# Tuning an antibody against a bacterial DUF5615 protein

The target is a bacterial DUF5615 domain-containing protein: MKLLLDQGLPRSTAILLRELGIDTIHIGEIGLSEAEDTEIIKMAREEGRVVVTLDADFHTLLALDEATFPSVIRIRIERLRAPALTELLLKVIDECEEELQQGAAVTIEPSRIRIRRLPLLPDV

The starting binder is an antibody Fv: VH: QVQLQESGPGLVKPSQTLSLTCSFSGFDDYLDDLQFGWIRQPSGKGLEWLAHIDEDDDTYYNPSLKSRLTISKDTSKNQVSLKITSVTAADTAVYFCARDVGSPSLGLSWGQGTLVTVSS VL: DIQMTQSTSSLSASVGDRVTITCRASQSIDNRLNWYQQKPGKAVKLLIYWKNRLHSGVPSRFSGSGSGTDYTLTISSLQQEDFATYFCQQGYSVPVTFGQGTKLEIK

Computed backbone of the complex, before any changes:
């Protein structure tokens, strides 16, 4: 599984996950920290990466396009430092890897993990 | 690229305090996120977890030794330390430091260990 | 405390053999099972974490499996450098605990 960490997430999480053998890049490591969300989605789709973000906009963009990829993990837990985020992502991968590989939008809340298979419908 | 090296006294007399230091390097952009642990191994025996210190300097100890253990971290010196008070022959072991991730811990990389012998 | 048991303390095998090492936890540990390799005079090396995930740089001949309380490390084709002692470790709760080790020796 390959991950792409969006701006706003700790860069050292990508370092930790790579040390653990998970192919992970942070958007800032490749010079795209100011890229539009649509450009990030396109690159993630081309490289087969799951996008990890704090932002609701990725879910919205996927819904508008009725996209089946990339999979997205949205983190709704505040102020996670890199070690805690790494542990959380390991848990999400352990529980949801099959869904993430097939196309899913995953939302992580303090008390639950929500999984929706892609494509999403717009807010109706 | 994380490198860890233990340093200790080699020989300690019973009832004294054992002081160990772990020097670390290779942590360019994430020094403040580092977690560490100490593990020991008596000769010919298994591994015994001793202590863990997280990125917020919260400390966790093996309950069987808790009153005797102190772990601390000094990022300005790139060092993690362990003290064990009132040592006995049962504290003779090879002592390892490890770089950890997670709670309670996952030892990503370990030092080579340092032998400490407690003897009169 | 969670006790980790490796029922085999020593195992003899030849280069090219398939080797399986088992580990049992005294209660369910939710796949939070790690495997380490120890050689004399060398740093302990993480091989596998979270049951079946290979640490960076670990050869693909190593694999992990299991669930609940019962876990396995498998070496599909044993190499000369694989003769070592192997420890399992639960990462589920404090205190952190290790199996007593399985020493893999040349037959």
């Amino acid at each position: 599984m390959k991950l792409l960490l969006d701006q706003g997430l700790p860069r050292s999480t990508a370092i930790l996950l790579r040390e653990l053998g998970i192919d992970t890049i942070h958007i800032g490591e490749i010079g795209l920290s100011e890229a539009e969300d649509t450009e990030i989605i396109k690159m993630a789709r081309e490289e087969g990466r799951v996008v990890v973000t704090l932002d609701a906009d990725f879910h919205t963009l996927l819904a508008l396009d009725e996209a089946t990829f990339p999979s997205v993990i949205r983190i709704r837990i505040e102020r996670l430092r890199a070690p805690a985020l790494t542990e959380l992502l390991l848990k999400v991968i352990d529980e949801c890897e099959e869904e993430l590989q097939q196309g899913a939008a995953v939302t992580i809340e303090p008390s639950r993990i929500r999984i929706r298979r892609l494509p999403l419908l717009p807010d109706v | 690229q994380v490198q860890l090296q233990e340093s200790g006294p080699g020989l300690v007399k019973p009832s004294q305090t054992l002081s160990l230091t772990c020097s670390f390097s290779g942590f360019d952009d994430y020094l403040d996120d580092l977690q560490f642990g100490w593990i020991r191994q008596p000769s010919g025996k298994g591994l015994e977890w001793l202590a863990h210190i997280d990125e917020d300097d919260d400390t966790y100890y093996n309950p069987s030794l808790k009153s005797r253990l102190t772990i601390s971290k000094d990022t300005s010196k790139n060092q993690v330390s362990l003290k064990i008070t009132s040592v006995t022959a049962a504290d003779t072991a090879v002592y390892f430091c490890a770089r950890d991730v997670g709670s309670p811990s996952l030892g990503l990389s370990w030092g080579q260990g340092t032998l400490v012998t407690v003897s009169s | 405390d969670i006790q980790m048991t490796q029922s085999t303390s020593s195992l003899s095998a030849s280069v090219g053999d398939r080797v399986t090492i088992t580990c049992r936890a005294s209660q369910s540990i939710d796949n939070r099972l790690n495997w380490y390799q120890q050689k004399p005079g060398k740093a302990v090396k993480l091989l596998i974490y979270w049951k079946n995930r290979l640490h960076s740089g670990v050869p693909s001949r190593f694999s992990g499996s299991g669930s609940g309380t019962d876990y396995t490390l498998t070496i599909s084709s044993l190499q000369q450098e694989d003769f070592a002692t192997y420890f399992c470790q639960q990462g589920y709760s404090v205190p952190v605990t290790f199996g007593q080790g399985t020493k893999l020796e040349i037959k």

The site is mostly helical. One stretch, from Ser12 to Ile22, offers hydrophobic side chains around the acidic Glu19. Another, from Arg81 to Glu97, mixes the nonpolar Pro83 and Leu90 with the charged Glu87, Lys91 and Asp94.

Antibody residues carry H: (heavy) or L: (light) and are numbered sequentially along each chain; target residues have no prefix. Each mutant is built on the best design so far, called the template. All structures and binding effects here are computed, not measured in a laboratory.

## 1. H:Asp56 to Ala and L:Lys51 to Arg

H:Asp56, in CDR-H2, forms a salt bridge with Arg81, while L:Lys51, in CDR-L2, has no lasting partner. The mutant is predicted to bind far more tightly and becomes the template.

H:Ala56 gives up its bridge, but L:Arg51 makes one with Asp94. Arginine's longer reach may explain the gain, though neither substitution is tested alone.

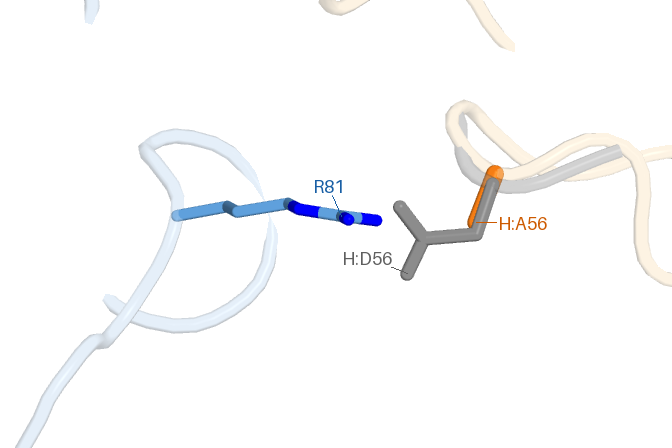
H:Asp56 to Ala beside Arg81, with the old side chain gray, the new one orange and the target blue. Here and below, any dashes link polar atoms that lie close in one sampled model; the description keeps to bonds found in a majority of the models.

## 2. H:Asp33 to Ser and L:Leu54 to Val

H:Asp33, in CDR-H1, hydrogen-bonds to Ser12 and rests against Pro83; L:Leu54, in CDR-L2, grazes Leu20. The computed result is a gain in binding, and both substitutions carry forward.

H:Ser33 keeps only the Pro83 contact, L:Val54 has no steady partner, and L:Arg32 now lies against Glu87. These contacts do not clearly explain the improvement.

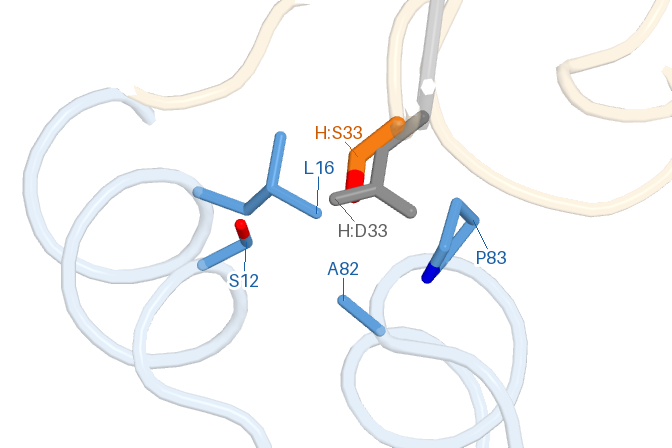
H:Asp33 to Ser, with target residues Ser12, Leu16, Ala82 and Pro83.

## 3. L:Arg32 to Asn and L:Tyr49 to Ala

L:Arg32, in CDR-L1, forms a salt bridge with Glu87. The framework residue L:Tyr49 presses against Leu20 and hydrogen-bonds to its backbone. Replacing both is predicted to make a far poorer binder.

The shorter side chains scarcely reach those partners, so the mutant probably suffers from losing two anchors together.

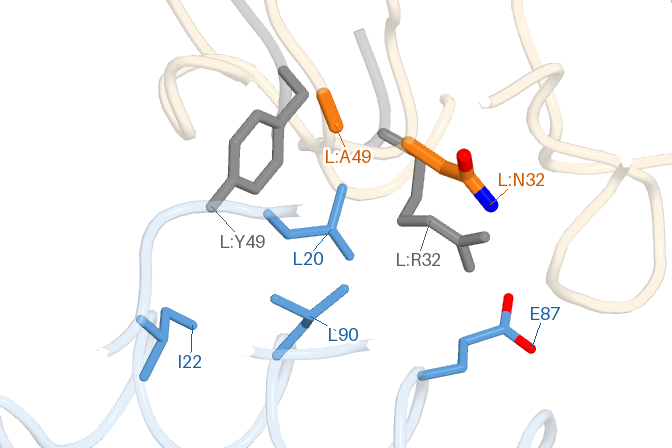
L:Tyr49 to Ala and L:Arg32 to Asn, with Leu20, Ile22, Glu87 and Leu90.

## 4. H:Tyr30 to Arg and L:Arg32 to Asn

H:Tyr30, in CDR-H1, lies across Ser12, Ile15, Leu16 and Glu19, hydrogen-bonding to the last. L:Arg32 pairs with Glu87. Modelled binding deteriorates sharply.

H:Arg30 touches Ile15 but also meets the like-charged Arg11, and the Glu87 bridge disappears again. Repulsion, reduced packing and the missing bridge could all contribute.

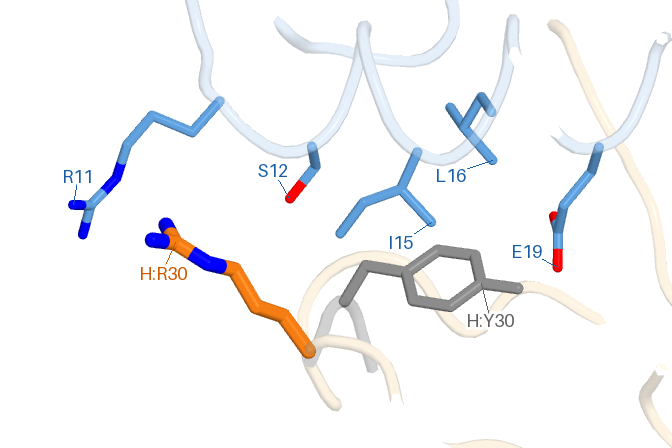
H:Tyr30 to Arg, with Arg11, Ser12, Ile15, Leu16 and Glu19.

## 5. L:Tyr49 to His

L:Tyr49 holds Leu20 through packing and a backbone hydrogen bond. Histidine leaves predicted binding about the same, and the template keeps tyrosine.

L:His49 preserves both interactions, suggesting that a smaller polar ring can do this job.

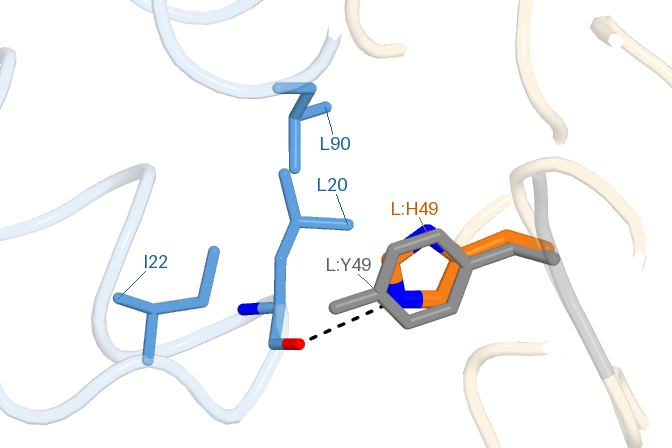
L:Tyr49 to His, with Leu20, Ile22 and Leu90.

## 6. H:Leu106 to Tyr and L:Arg51 to Lys

H:Leu106, in CDR-H3, only brushes Leu20, while L:Arg51 bridges to Asp94. This mutant is expected to bind more loosely than the template.

Neither new residue holds a steady contact. The lost Asp94 bridge is the likeliest cause, consistent with mutant 1, although the tyrosine may share the blame.

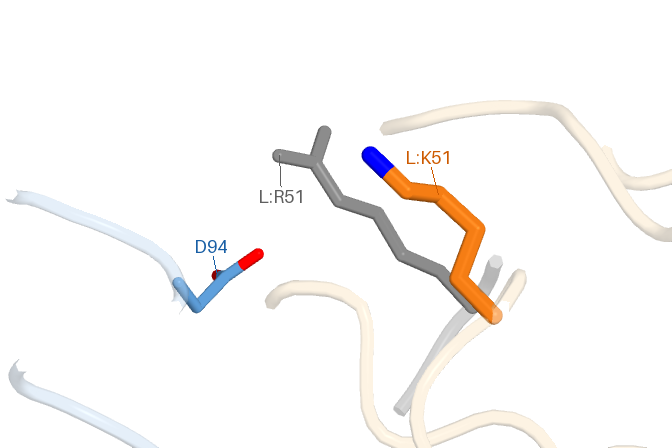
L:Arg51 to Lys, shown with Asp94.

## 7. L:Tyr49 to Asn and L:Arg53 to Leu

L:Tyr49 sits on Leu20, and L:Arg53, in CDR-L2, forms a salt bridge with Glu97. The prediction is a large loss of binding.

L:Asn49 retains both Leu20 interactions. L:Leu53 touches Ile22 but cannot pair with Glu97, and the bridge from L:Asp30 to Lys91 also goes. Lost charge pairs may be responsible, as may the missing ring at L:49.

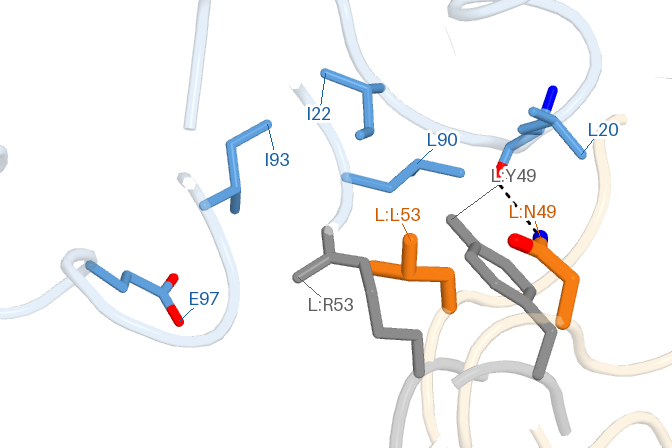
L:Tyr49 to Asn and L:Arg53 to Leu, with Leu20, Ile22, Leu90, Ile93 and Glu97.

## 8. L:Asp30 to Glu

L:Asp30, in CDR-L1, pairs with Lys91. Lengthening it by one carbon is predicted to give an equivalent binder, so the template stays.

L:Glu30 makes no lasting contact. The bridge therefore seems to add little, as often happens with charge pairs exposed to water.

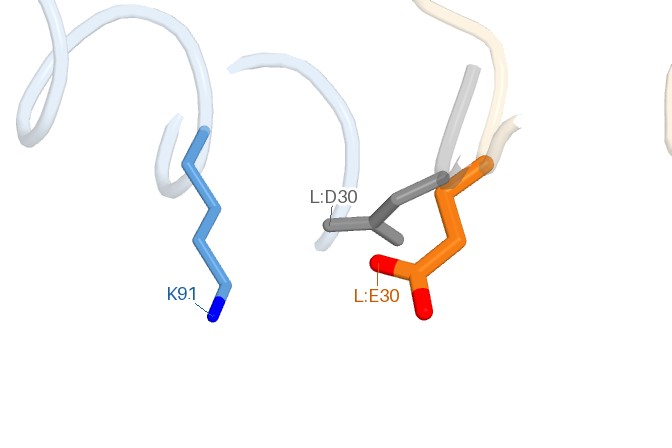
L:Asp30 to Glu, shown with Lys91.

## 9. H:Ser33 to Phe and H:Leu106 to Phe

H:Ser33 rests against Pro83, and H:Leu106 skims Leu20. With phenylalanine at both positions, computed binding declines.

H:Phe33 leaves Pro83 for Ser12, Ile15 and Leu16, while H:Phe106 settles onto Leu20. The added contacts do not explain the loss; perhaps the bulky rings fit only with strain.

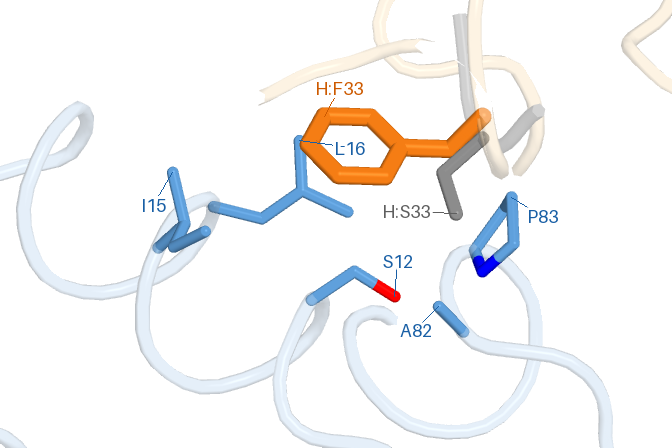
H:Ser33 to Phe, with Ser12, Ile15, Leu16, Ala82 and Pro83.

## 10. H:Gln35 to Val and L:Asp30 to Trp

H:Gln35, in CDR-H1, just reaches Pro83, and L:Asp30 bridges to Lys91. The two substitutions greatly weaken predicted binding.

H:Val35 still grazes Pro83, and L:Trp30 finds no stable partner. Mutant 8 loses the same bridge harmlessly, so the cause may instead be the removed negative charge or altered support for the loops.

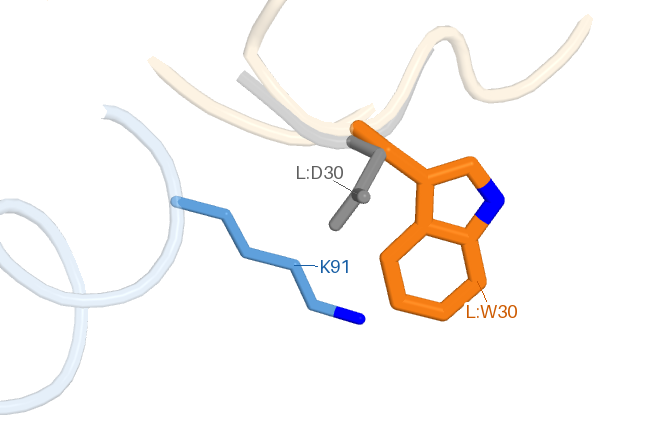
L:Asp30 to Trp, shown with Lys91.

## 11. H:Gly102 to Thr

H:Gly102, in CDR-H3, makes only glancing contact with Glu87. The threonine mutant is predicted to bind more tightly and becomes the template.

H:Thr102 nestles against Glu87, and its neighbour H:Val101 now meets Leu16 and Leu20. Replacing flexible glycine with a branched residue plausibly fills space and steadies the loop.

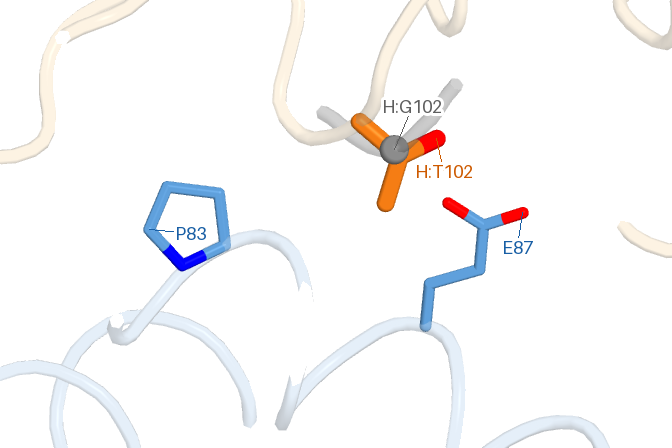
H:Gly102 to Thr, with Pro83 and Glu87.

## 12. L:Arg53 to Trp

In the new template, L:Arg53 lies against Ile22. With tryptophan there, the modelled result is a loss of binding.

L:Trp53 touches both Ile22 and Ile93, but other links vanish: H:Val101 with Leu16, L:Asn31 with Asp94, and the L:Arg32 bridge to Glu87. The large ring may nudge the interface out of alignment.

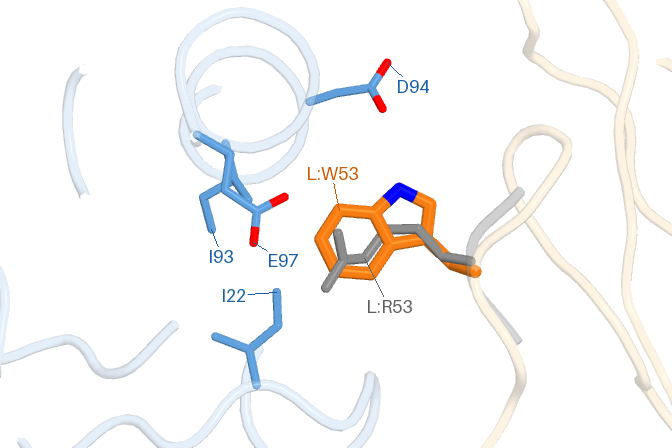
L:Arg53 to Trp, with Ile22, Ile93, Asp94 and Glu97.

## 13. L:Arg53 to Phe

The same arginine, resting on Ile22, now gives way to a smaller ring. This is predicted to leave a much poorer binder than the template.

L:Phe53 contacts Ile93 and Asp94 instead, and H:Val101 again loses Leu16. Size alone cannot explain both results. The position may prefer a flexible, positive side chain near Asp94 and Glu97, which would also fit mutant 7.

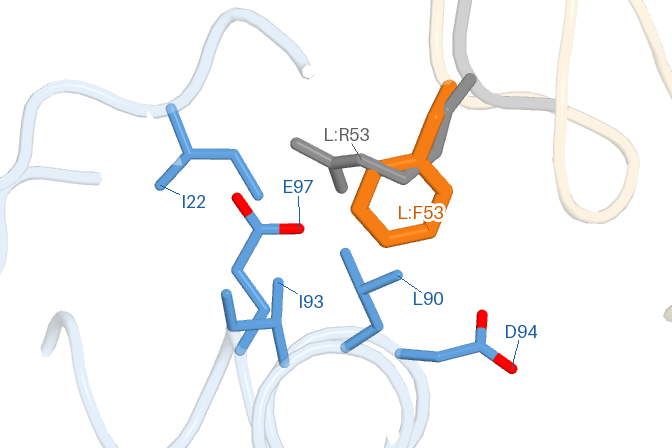
L:Arg53 to Phe, with Ile22, Leu90, Ile93, Asp94 and Glu97.

## 14. H:Ser103 to Gly and L:His55 to Phe

H:Ser103, in CDR-H3, brushes Glu87, and L:His55, in CDR-L2, lightly touches Glu19. Predicted binding falls relative to the template.

H:Gly103 has no steady contact, and L:Phe55 gains Leu20 as H:Val101 loses it. The ring may compete for that leucine, or glycine may loosen the loop.

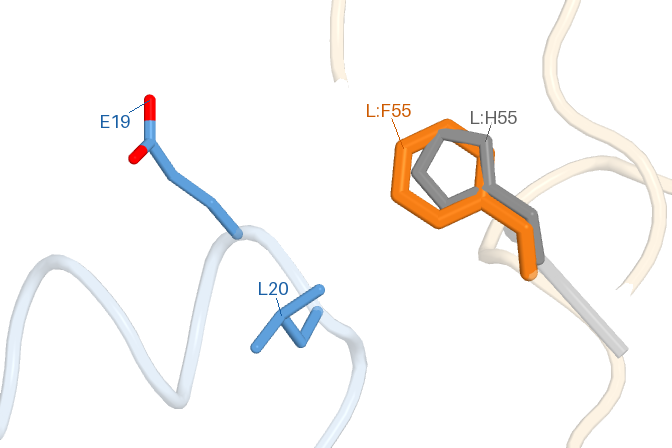
L:His55 to Phe, with Glu19 and Leu20.

## 15. H:Asp29 to His and H:Arg99 to His

H:Asp29, in CDR-H1, skims Ser12 and Ile15, while H:Arg99, in CDR-H3, forms a salt bridge with Glu19. The histidines severely weaken computed binding.

H:His29 has no lasting partner, and H:His99 hardly reaches Glu19. Histidine is shorter than arginine and mostly neutral, making the broken bridge the leading suspect. L:Arg32 also ends up near Lys91, possibly adding repulsion.

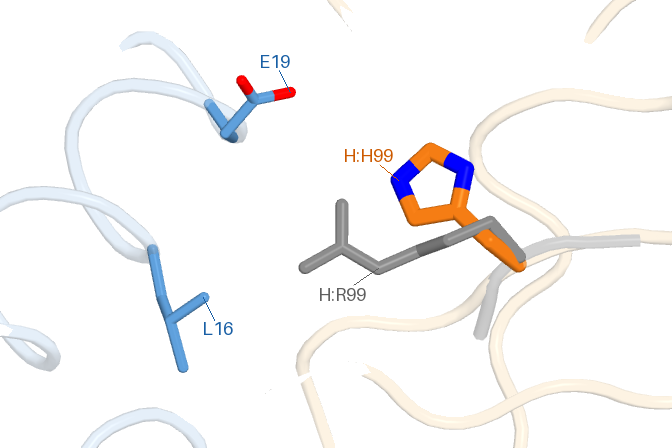
H:Arg99 to His, with Leu16 and Glu19.

## The final design

Mutant 11 is the best overall: VH: QVQLQESGPGLVKPSQTLSLTCSFSGFDDYLDSLQFGWIRQPSGKGLEWLAHIDEADDTYYNPSLKSRLTISKDTSKNQVSLKITSVTAADTAVYFCARDVTSPSLGLSWGQGTLVTVSS VL: DIQMTQSTSSLSASVGDRVTITCRASQSIDNRLNWYQQKPGKAVKLLIYWRNRVHSGVPSRFSGSGSGTDYTLTISSLQQEDFATYFCQQGYSVPVTFGQGTKLEIK

It carries H:Asp33 to Ser, H:Asp56 to Ala, H:Gly102 to Thr, L:Lys51 to Arg and L:Leu54 to Val. It is predicted to bind far better than the start, with a confidently modelled interface.

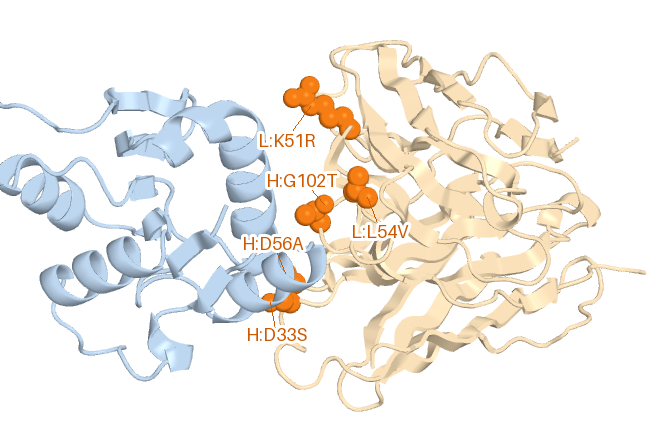
The final complex, with the target pale blue, the binder pale orange and side chains that differ from the start as orange spheres.

## What this target wants

The predictions favor arginines facing the target's acids: H:Arg99 at Glu19, L:Arg32 at Glu87 and L:Arg51 at Asp94, though that evidence comes from paired substitutions. They also favor arginine at L:53, even where it only rests on Ile22.

On the hydrophobic patches, they favor rings that can also hydrogen-bond: H:Tyr30 along Ile15, Leu16 and Glu19, and tyrosine or histidine at L:49 on Leu20. L:Trp50, never varied, covers Leu90, Lys91 and Asp94. Compact polar residues suit H:33 and H:102, with serine against Pro83 and threonine against Glu87.

The predictions argue against hydrophobic replacements at L:53, positive charge beside Arg11, and bulky rings added just to touch more surface, since a new contact can come at the expense of several existing ones.